# Side-chain changes in a minibinder against a UspA domain protein

The target was a UspA domain protein from Sphingobacteriaceae: MGNILFNAEFNIGNRTLGGPITVADEQEYLFVNRNTGDDIYFKLKKSENGQWRQTAGATSFSIPQVIIDLVGQQIDDHLGK

The starting design was a 75-residue minibinder: SLEDAAKEVAKRLKNANEKEKEKIFNAVKNFLKKLKEEGEKKDIMSVVLMIGVYAGPAAADVTDRLEAVAKKLMQ

Modelled complex:
Amino acid sequence: MGNILFNAEFNIGNRTLGGPITVADEQEYLFVNRNTGDDIYFKLKKSENGQWRQTAGATSFSIPQVIIDLVGQQIDDHLGK
Amino acid sequence: SLEDAAKEVAKRLKNANEKEKEKIFNAVKNFLKKLKEEGEKKDIMSVVLMIGVYAGPAAADVTDRLEAVAKKLMQ
């Protein structure tokens, strides 16, 4: 339903996670890992203080803030911010 | 914080010899077991992922083993 803006990528150890970033709602984005090995996906939105925060996720564990930050930075870069 | 602890673990892993890596692995494994015992299951994989992000490829041998431990504990 949302358009794919770009594909984000980041590393955990020797593994590369990555997949599409789509618009989920106003200023809210969805990341879905399409690379093998992990079922990681979450929604994120940039707070008024400039920090990205998770707004939704469907994993059995908490998504670390460092991963939210890595994805959020790539969104900022894509949007020219 | 848990993130600060993960950064420190990652820093130590990057500089560790094989003997130190095994000690760090066992210390983190025991911590993950305590998280499970305390009902903090959502933090188990999160800690390991943080270590993996901060340590990068240099410690993949340890962080891969820790991910396997975390997956088993979360079953």

In the starting complex, binder helix 3 lay across a hydrophobic patch formed by target I12, F61, P64, V66 and I67. The following binder loop passed target G13 and N14, and helix 4 faced the charged target residues R15 and D38. All structures and outcomes here were computed, not measured, and real binding may differ.

Each mutant was compared with the parent sequence, the best design up to that point, and its changes were carried forward only where stated. Residues belong to the binder unless labelled as the target's.

## Helix 3 near target residues 59–64

K42R and M45F together replaced two residues lying against target F61; K42 also shared a backbone hydrogen bond with target S62. Predicted affinity was essentially unchanged. R42 kept those contacts and hydrogen-bonded to the backbone of target T59, while F45 also reached target D38. The added contacts brought no evident net benefit.

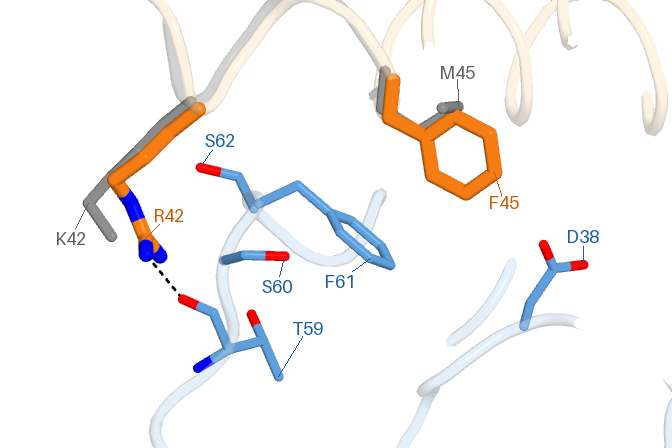
K42R and M45F near target D38, T59, F61 and S62, with old side chains in gray, new ones in orange and target residues in blue. Each close-up shows one of several predicted models, with close polar atoms joined by dashes; only those that persist from model to model count as bonds in the text.

S46K replaced a serine that touched target S62 and hydrogen-bonded to its backbone. The change was predicted to weaken binding. Lysine rested against target P64 instead, and was probably too long to reproduce the hydroxyl's close-range bond.

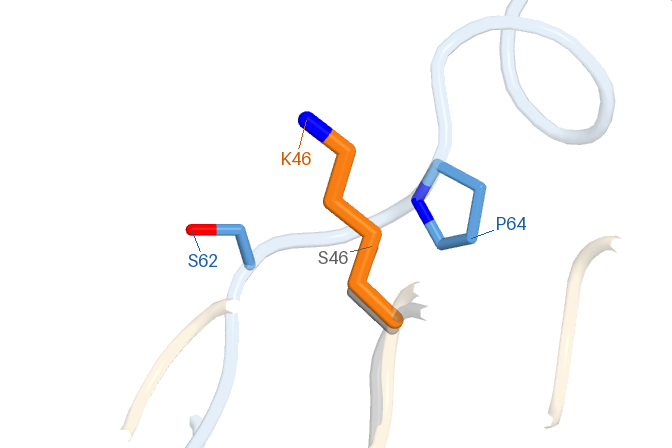
S46K beside target S62 and P64.

## The end of helix 3 and the adjoining loop

G56D put a carboxylate on a loop glycine that only grazed target G13. Predicted affinity decreased sharply. The aspartate found no stable partner on the target. The contacts do not explain so large an effect, although the loop may need a backbone shape that favors glycine.

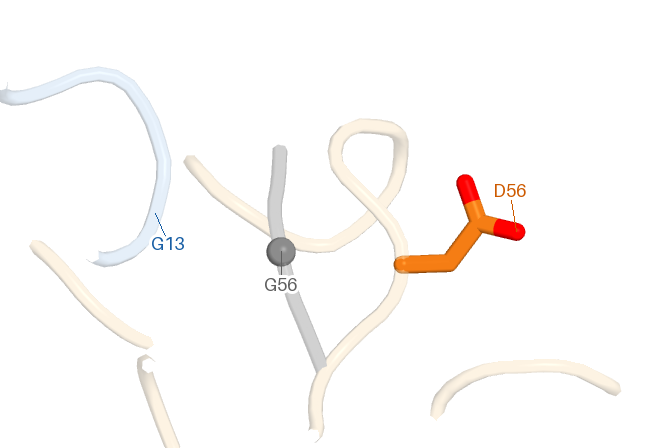
G56D near target G13.

G52W placed a large ring where the binder backbone hydrogen-bonded to that of target G13. This was predicted to diminish binding greatly. Tryptophan lay against target R15 and P57 met target G13, but the backbone bond disappeared and L49 lost contact with target I12. The bulk likely prevented the two backbones from approaching closely.

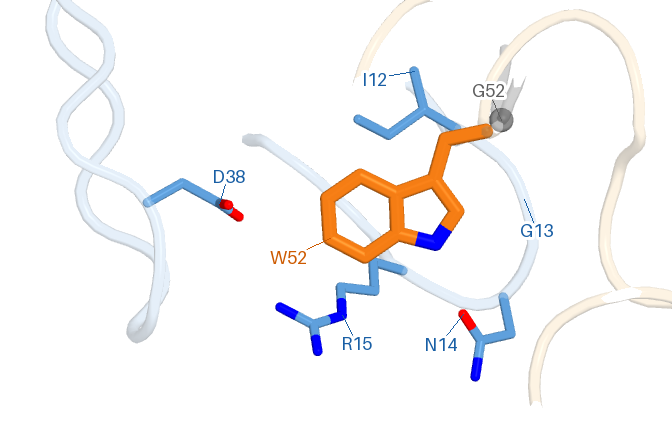
G52W among target I12, G13, N14, R15 and D38.

A60G removed a loop methyl group that rested on target N14. Predicted affinity increased, and the mutant became the parent sequence. The G60 backbone now hydrogen-bonded to target N14, suggesting that the extra room or flexibility let the polar groups meet.

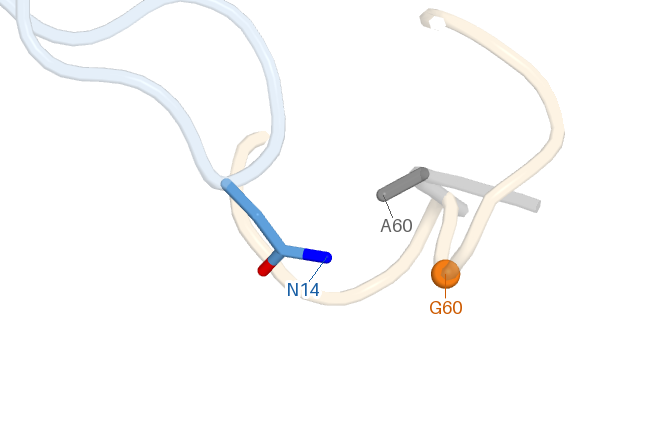
A60G beside target N14.

## The contact faces of helices 3 and 4

M45L altered a contact with target F61, and the accompanying E67I removed a glutamate that formed a salt bridge with target R15 but sat near the like-charged target D38. The pair was predicted to strengthen binding, and both changes were kept. L45 still touched target F61 and I67 lay along target R15, while T63 gained contact with target I12 and G13, and D64 with target R15. Relief of charge repulsion may have helped, but neither change was tested alone.

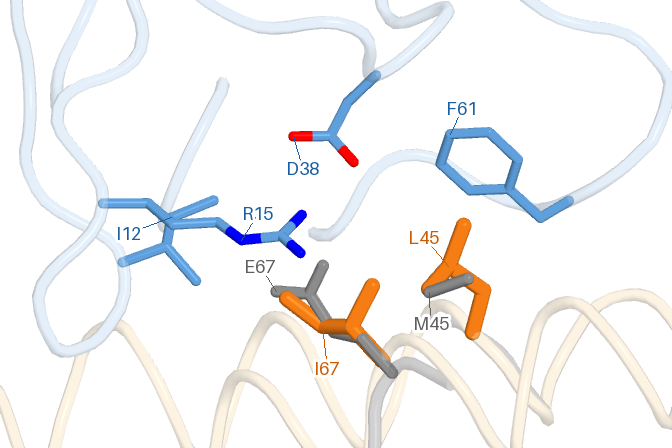
E67I and M45L with target I12, R15, D38 and F61.

Y54L exchanged the ring covering target V66 for a smaller side chain. Predicted affinity decreased. Leucine scarcely reached that valine, and D64 lost its packing against target R15, although V53 gained contact with target I12. Tyrosine's reach probably mattered at this edge of the patch.

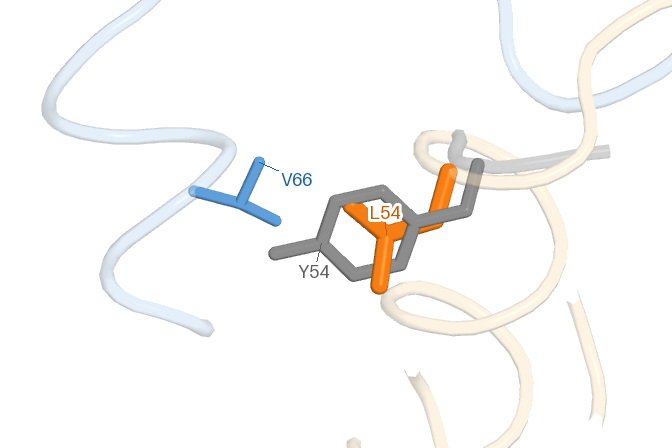
Y54L beside target V66.

K42Q replaced a lysine that, in this parent sequence, touched target F61 and hydrogen-bonded to the backbones of target T59 and S62. Predicted binding stayed about level. Only the backbone bond to target S62 remained, implying that the lysine side chain contributed little.

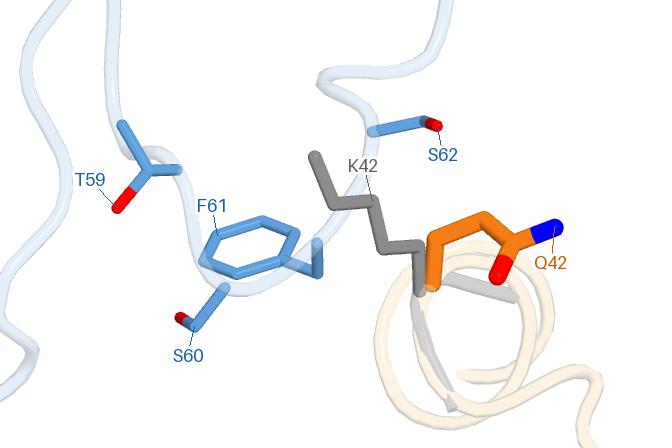
K42Q alongside target T59, S60, F61 and S62.

D64A removed an aspartate that lay against target R15 and formed a salt bridge with it. The change was predicted to diminish binding. Alanine made only marginal contact with the arginine, and K42 lost its bond to target T59. Loss of the charge pair was the likely cause.

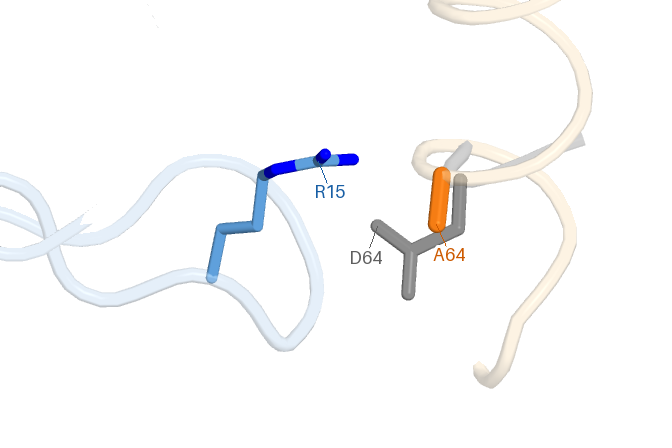
D64A facing target R15.

S46A removed the hydroxyl bonded to target S62, while M74F replaced a methionine touching target S60 and F61. Together they produced a large decrease in predicted affinity. F74 kept the methionine's partners, but A46 only brushed target S62 and P64, and the bond from K42 to target T59 was lost. The missing serine bond would fit the S46K result, though the phenylalanine may also have contributed.

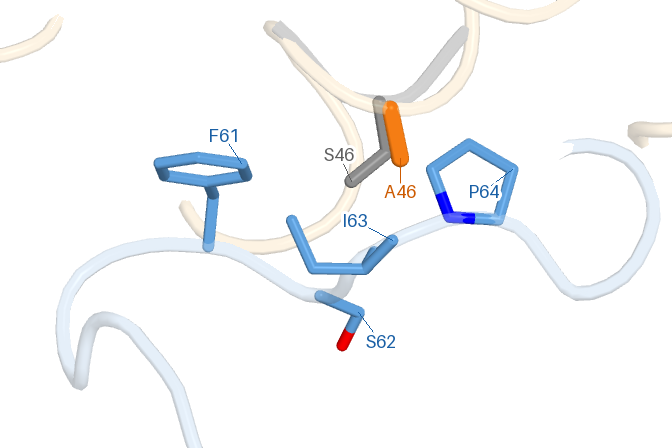
S46A near target F61, S62, I63 and P64.

L49F enlarged a leucine nestled among target I12, I40, F61, P64 and I67, and D64I replaced the salt-bridge partner of target R15. This mutant was predicted to weaken binding considerably. F49 lost contact with target P64, I64 touched the arginine without pairing with its charge, and K42 again let go of target T59. Given D64A, the lost salt bridge probably explained part of the decrease; the share due to L49F was unresolved.

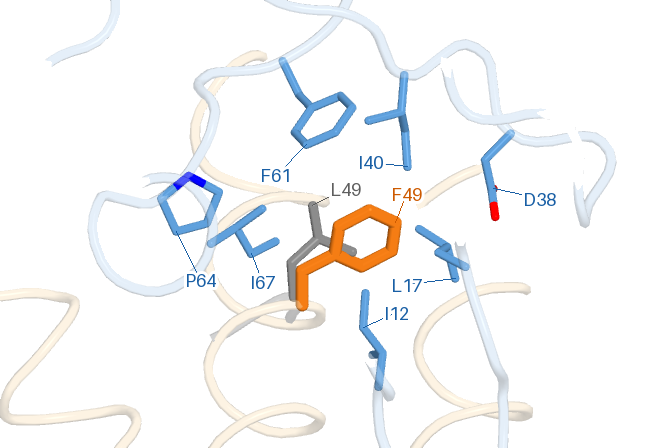
L49F among target I12, D38, I40, F61, P64 and I67.

I67F introduced an aromatic ring where the binder's isoleucine lay along target R15. Predicted affinity decreased steeply. The ring reached target I12 and D38 as well as the arginine, but packing was lost between D64 and target R15 and between S46 and target S62, as was the bond from K42 to target T59. Accommodating the ring may have displaced both helices.

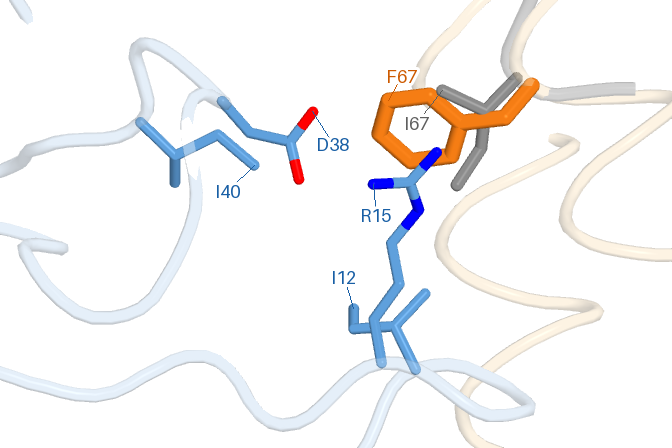
Binder I67F with target I12, R15, D38 and I40.

## The hydrophobic patch and the loop

L49Y placed a tyrosine at the position contacting target I12, I40, F61, P64 and I67. It was predicted to boost binding and was carried forward. Tyrosine gave up target P64 and I67, kept the other partners and hydrogen-bonded to target D38, while V53 gained contact with target I12. A ring tipped with a hydroxyl appeared to suit a hydrophobic surface bordered by a carboxylate, to which phenylalanine could offer no such bond.

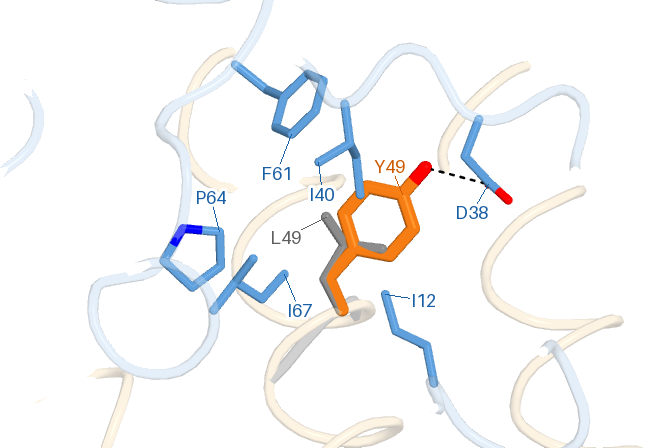
L49Y among target I12, D38, I40, F61, P64 and I67.

Y49Q removed that ring and its bond to target D38, and G60Y added a bulky side chain where the loop backbone bonded to target N14. The combination was predicted to diminish binding severely. No reliable bound arrangement emerged, so new contacts could not be assigned. Lost hydrophobic packing, crowding at the loop or both could have been responsible.

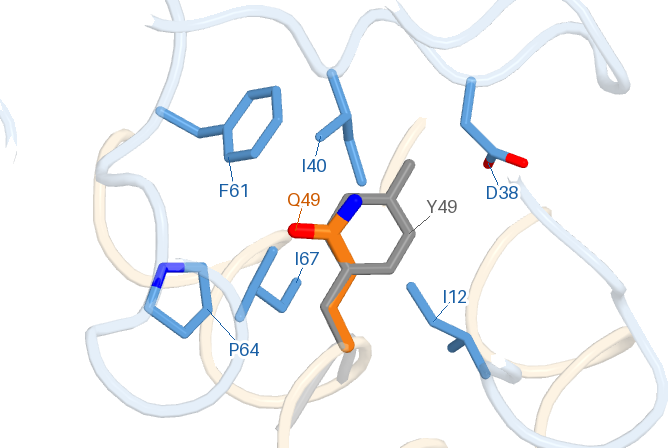
Y49Q, superimposed on the parent sequence's pose, with target I12, D38, I40 and F61.

P57D changed a loop proline that lightly touched target G13 and N14. There was no appreciable shift in predicted affinity. Aspartate remained just as peripheral, which may explain why it was tolerated, although S46 lost its packing against target S62, and V53 against target I67.

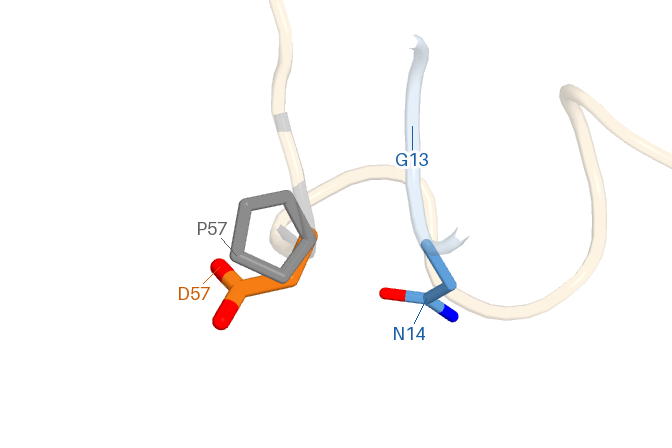
P57D near target G13 and N14.

## Around target R15 and F61

I67M substituted a flexible, unbranched side chain for the binder isoleucine beside target R15. Predicted affinity decreased. Methionine only skimmed target R15 and D38, and K42, S46 and T63 each lost some contact with the target. The compact, branched isoleucine probably fitted this space better.

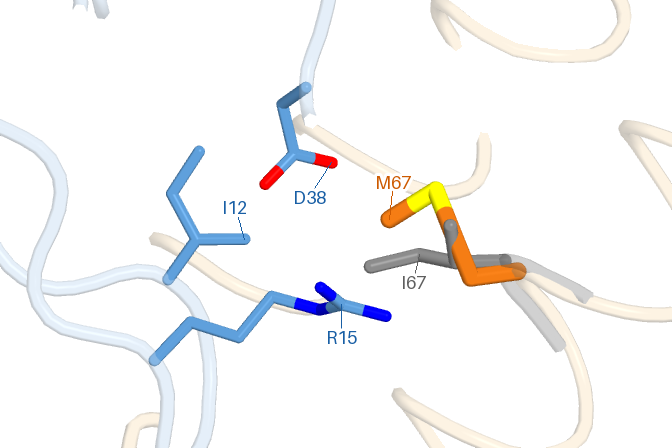
Binder I67M with target I12, R15 and D38.

L45Q placed a polar amide where leucine met target F61. It was predicted to weaken binding. Glutamine still touched the ring, but S46 no longer packed against target S62, nor M74 against target S60. The aromatic surface likely favored a nonpolar neighbour, as methionine, phenylalanine and leucine had all been.

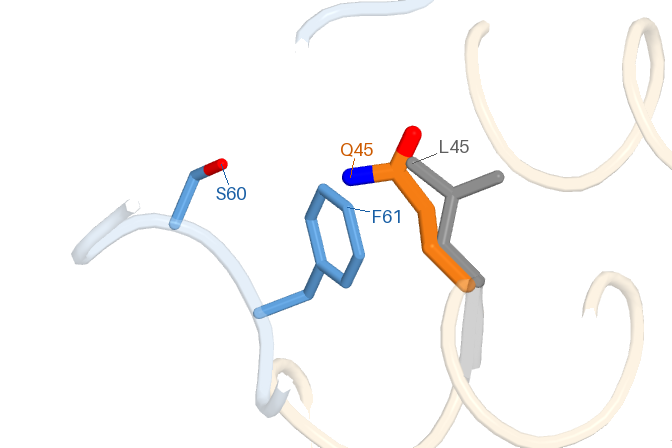
L45Q beside target S60 and F61.

Y54A truncated the residue covering target V66, while D64F replaced the aspartate paired with target R15. A large decrease in predicted affinity followed. A54 had no lasting target contact, F64 touched the arginine without a salt bridge, and binder I67 lost its packing there. Both changes plausibly contributed, since single changes at each position had also been unfavorable.

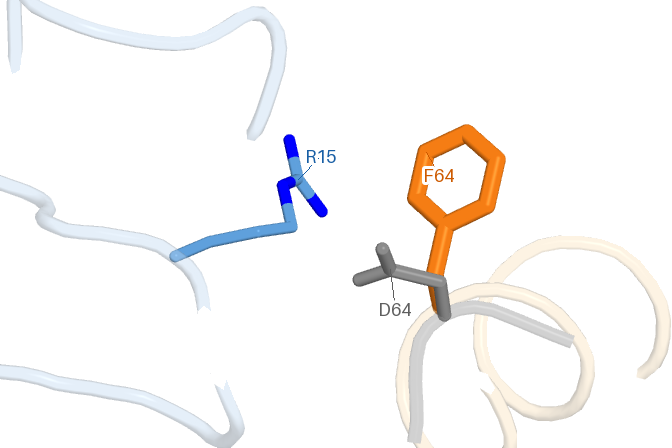
D64F facing target R15.

I67Q put an amide in place of the binder isoleucine resting on target R15. The change was predicted to diminish binding. Glutamine hydrogen-bonded to target R15 and D38, but K42 lost its bond to target T59, and packing was lost between S46 and target S62 and between V53 and target I12. The new bonds, which compete with water, apparently did not make up for the isoleucine's fit.

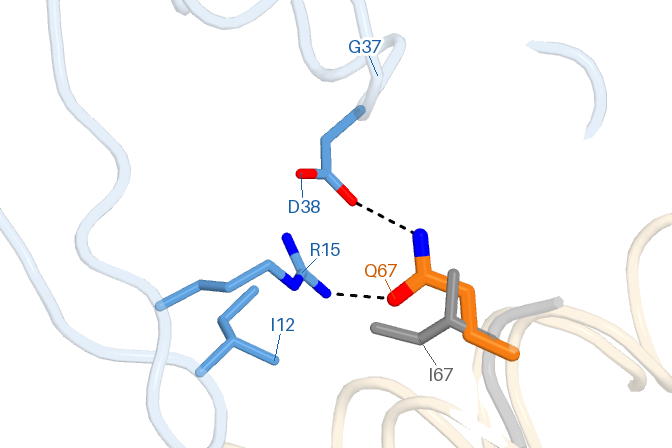
Binder I67Q with target I12, R15, G37 and D38.

## The whole interface

The best design carried M45L, L49Y, A60G and E67I. Its interface was modelled with confidence, and its predicted affinity was far above that of the starting design.

Its sequence was: SLEDAAKEVAKRLKNANEKEKEKIFNAVKNFLKKLKEEGEKKDILSVVYMIGVYAGPAAGDVTDRLIAVAKKLMQ

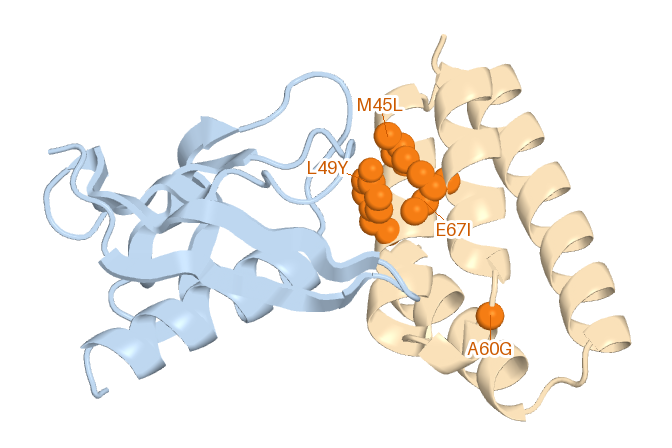
The final complex, with the target in pale blue, the binder in pale orange and side chains that differ from the start as orange spheres.

On helix 3, the predictions favored covering the target's hydrophobic patch with a nonpolar residue at 45 against target F61, a tyrosine at 49 that also bonded to target D38, and a large ring at 54 over target V66. M50 and V53 completed this face but were never varied. Small residues were favored where the chains came close: serine at 46 for the backbone of target S62, and glycine at 52, 56 and 60 along target G13 and N14. On helix 4, target R15 was best served by aspartate at 64 and a compact, branched hydrophobic residue at 67.

Positions 42 and 57 tolerated the changes tried. The predictions argued against bulk at 52, aspartate at 56, loss of the hydroxyl at 46 or the charge at 64, and aromatic, flexible or polar replacements for isoleucine at 67, even when these made new contacts of their own.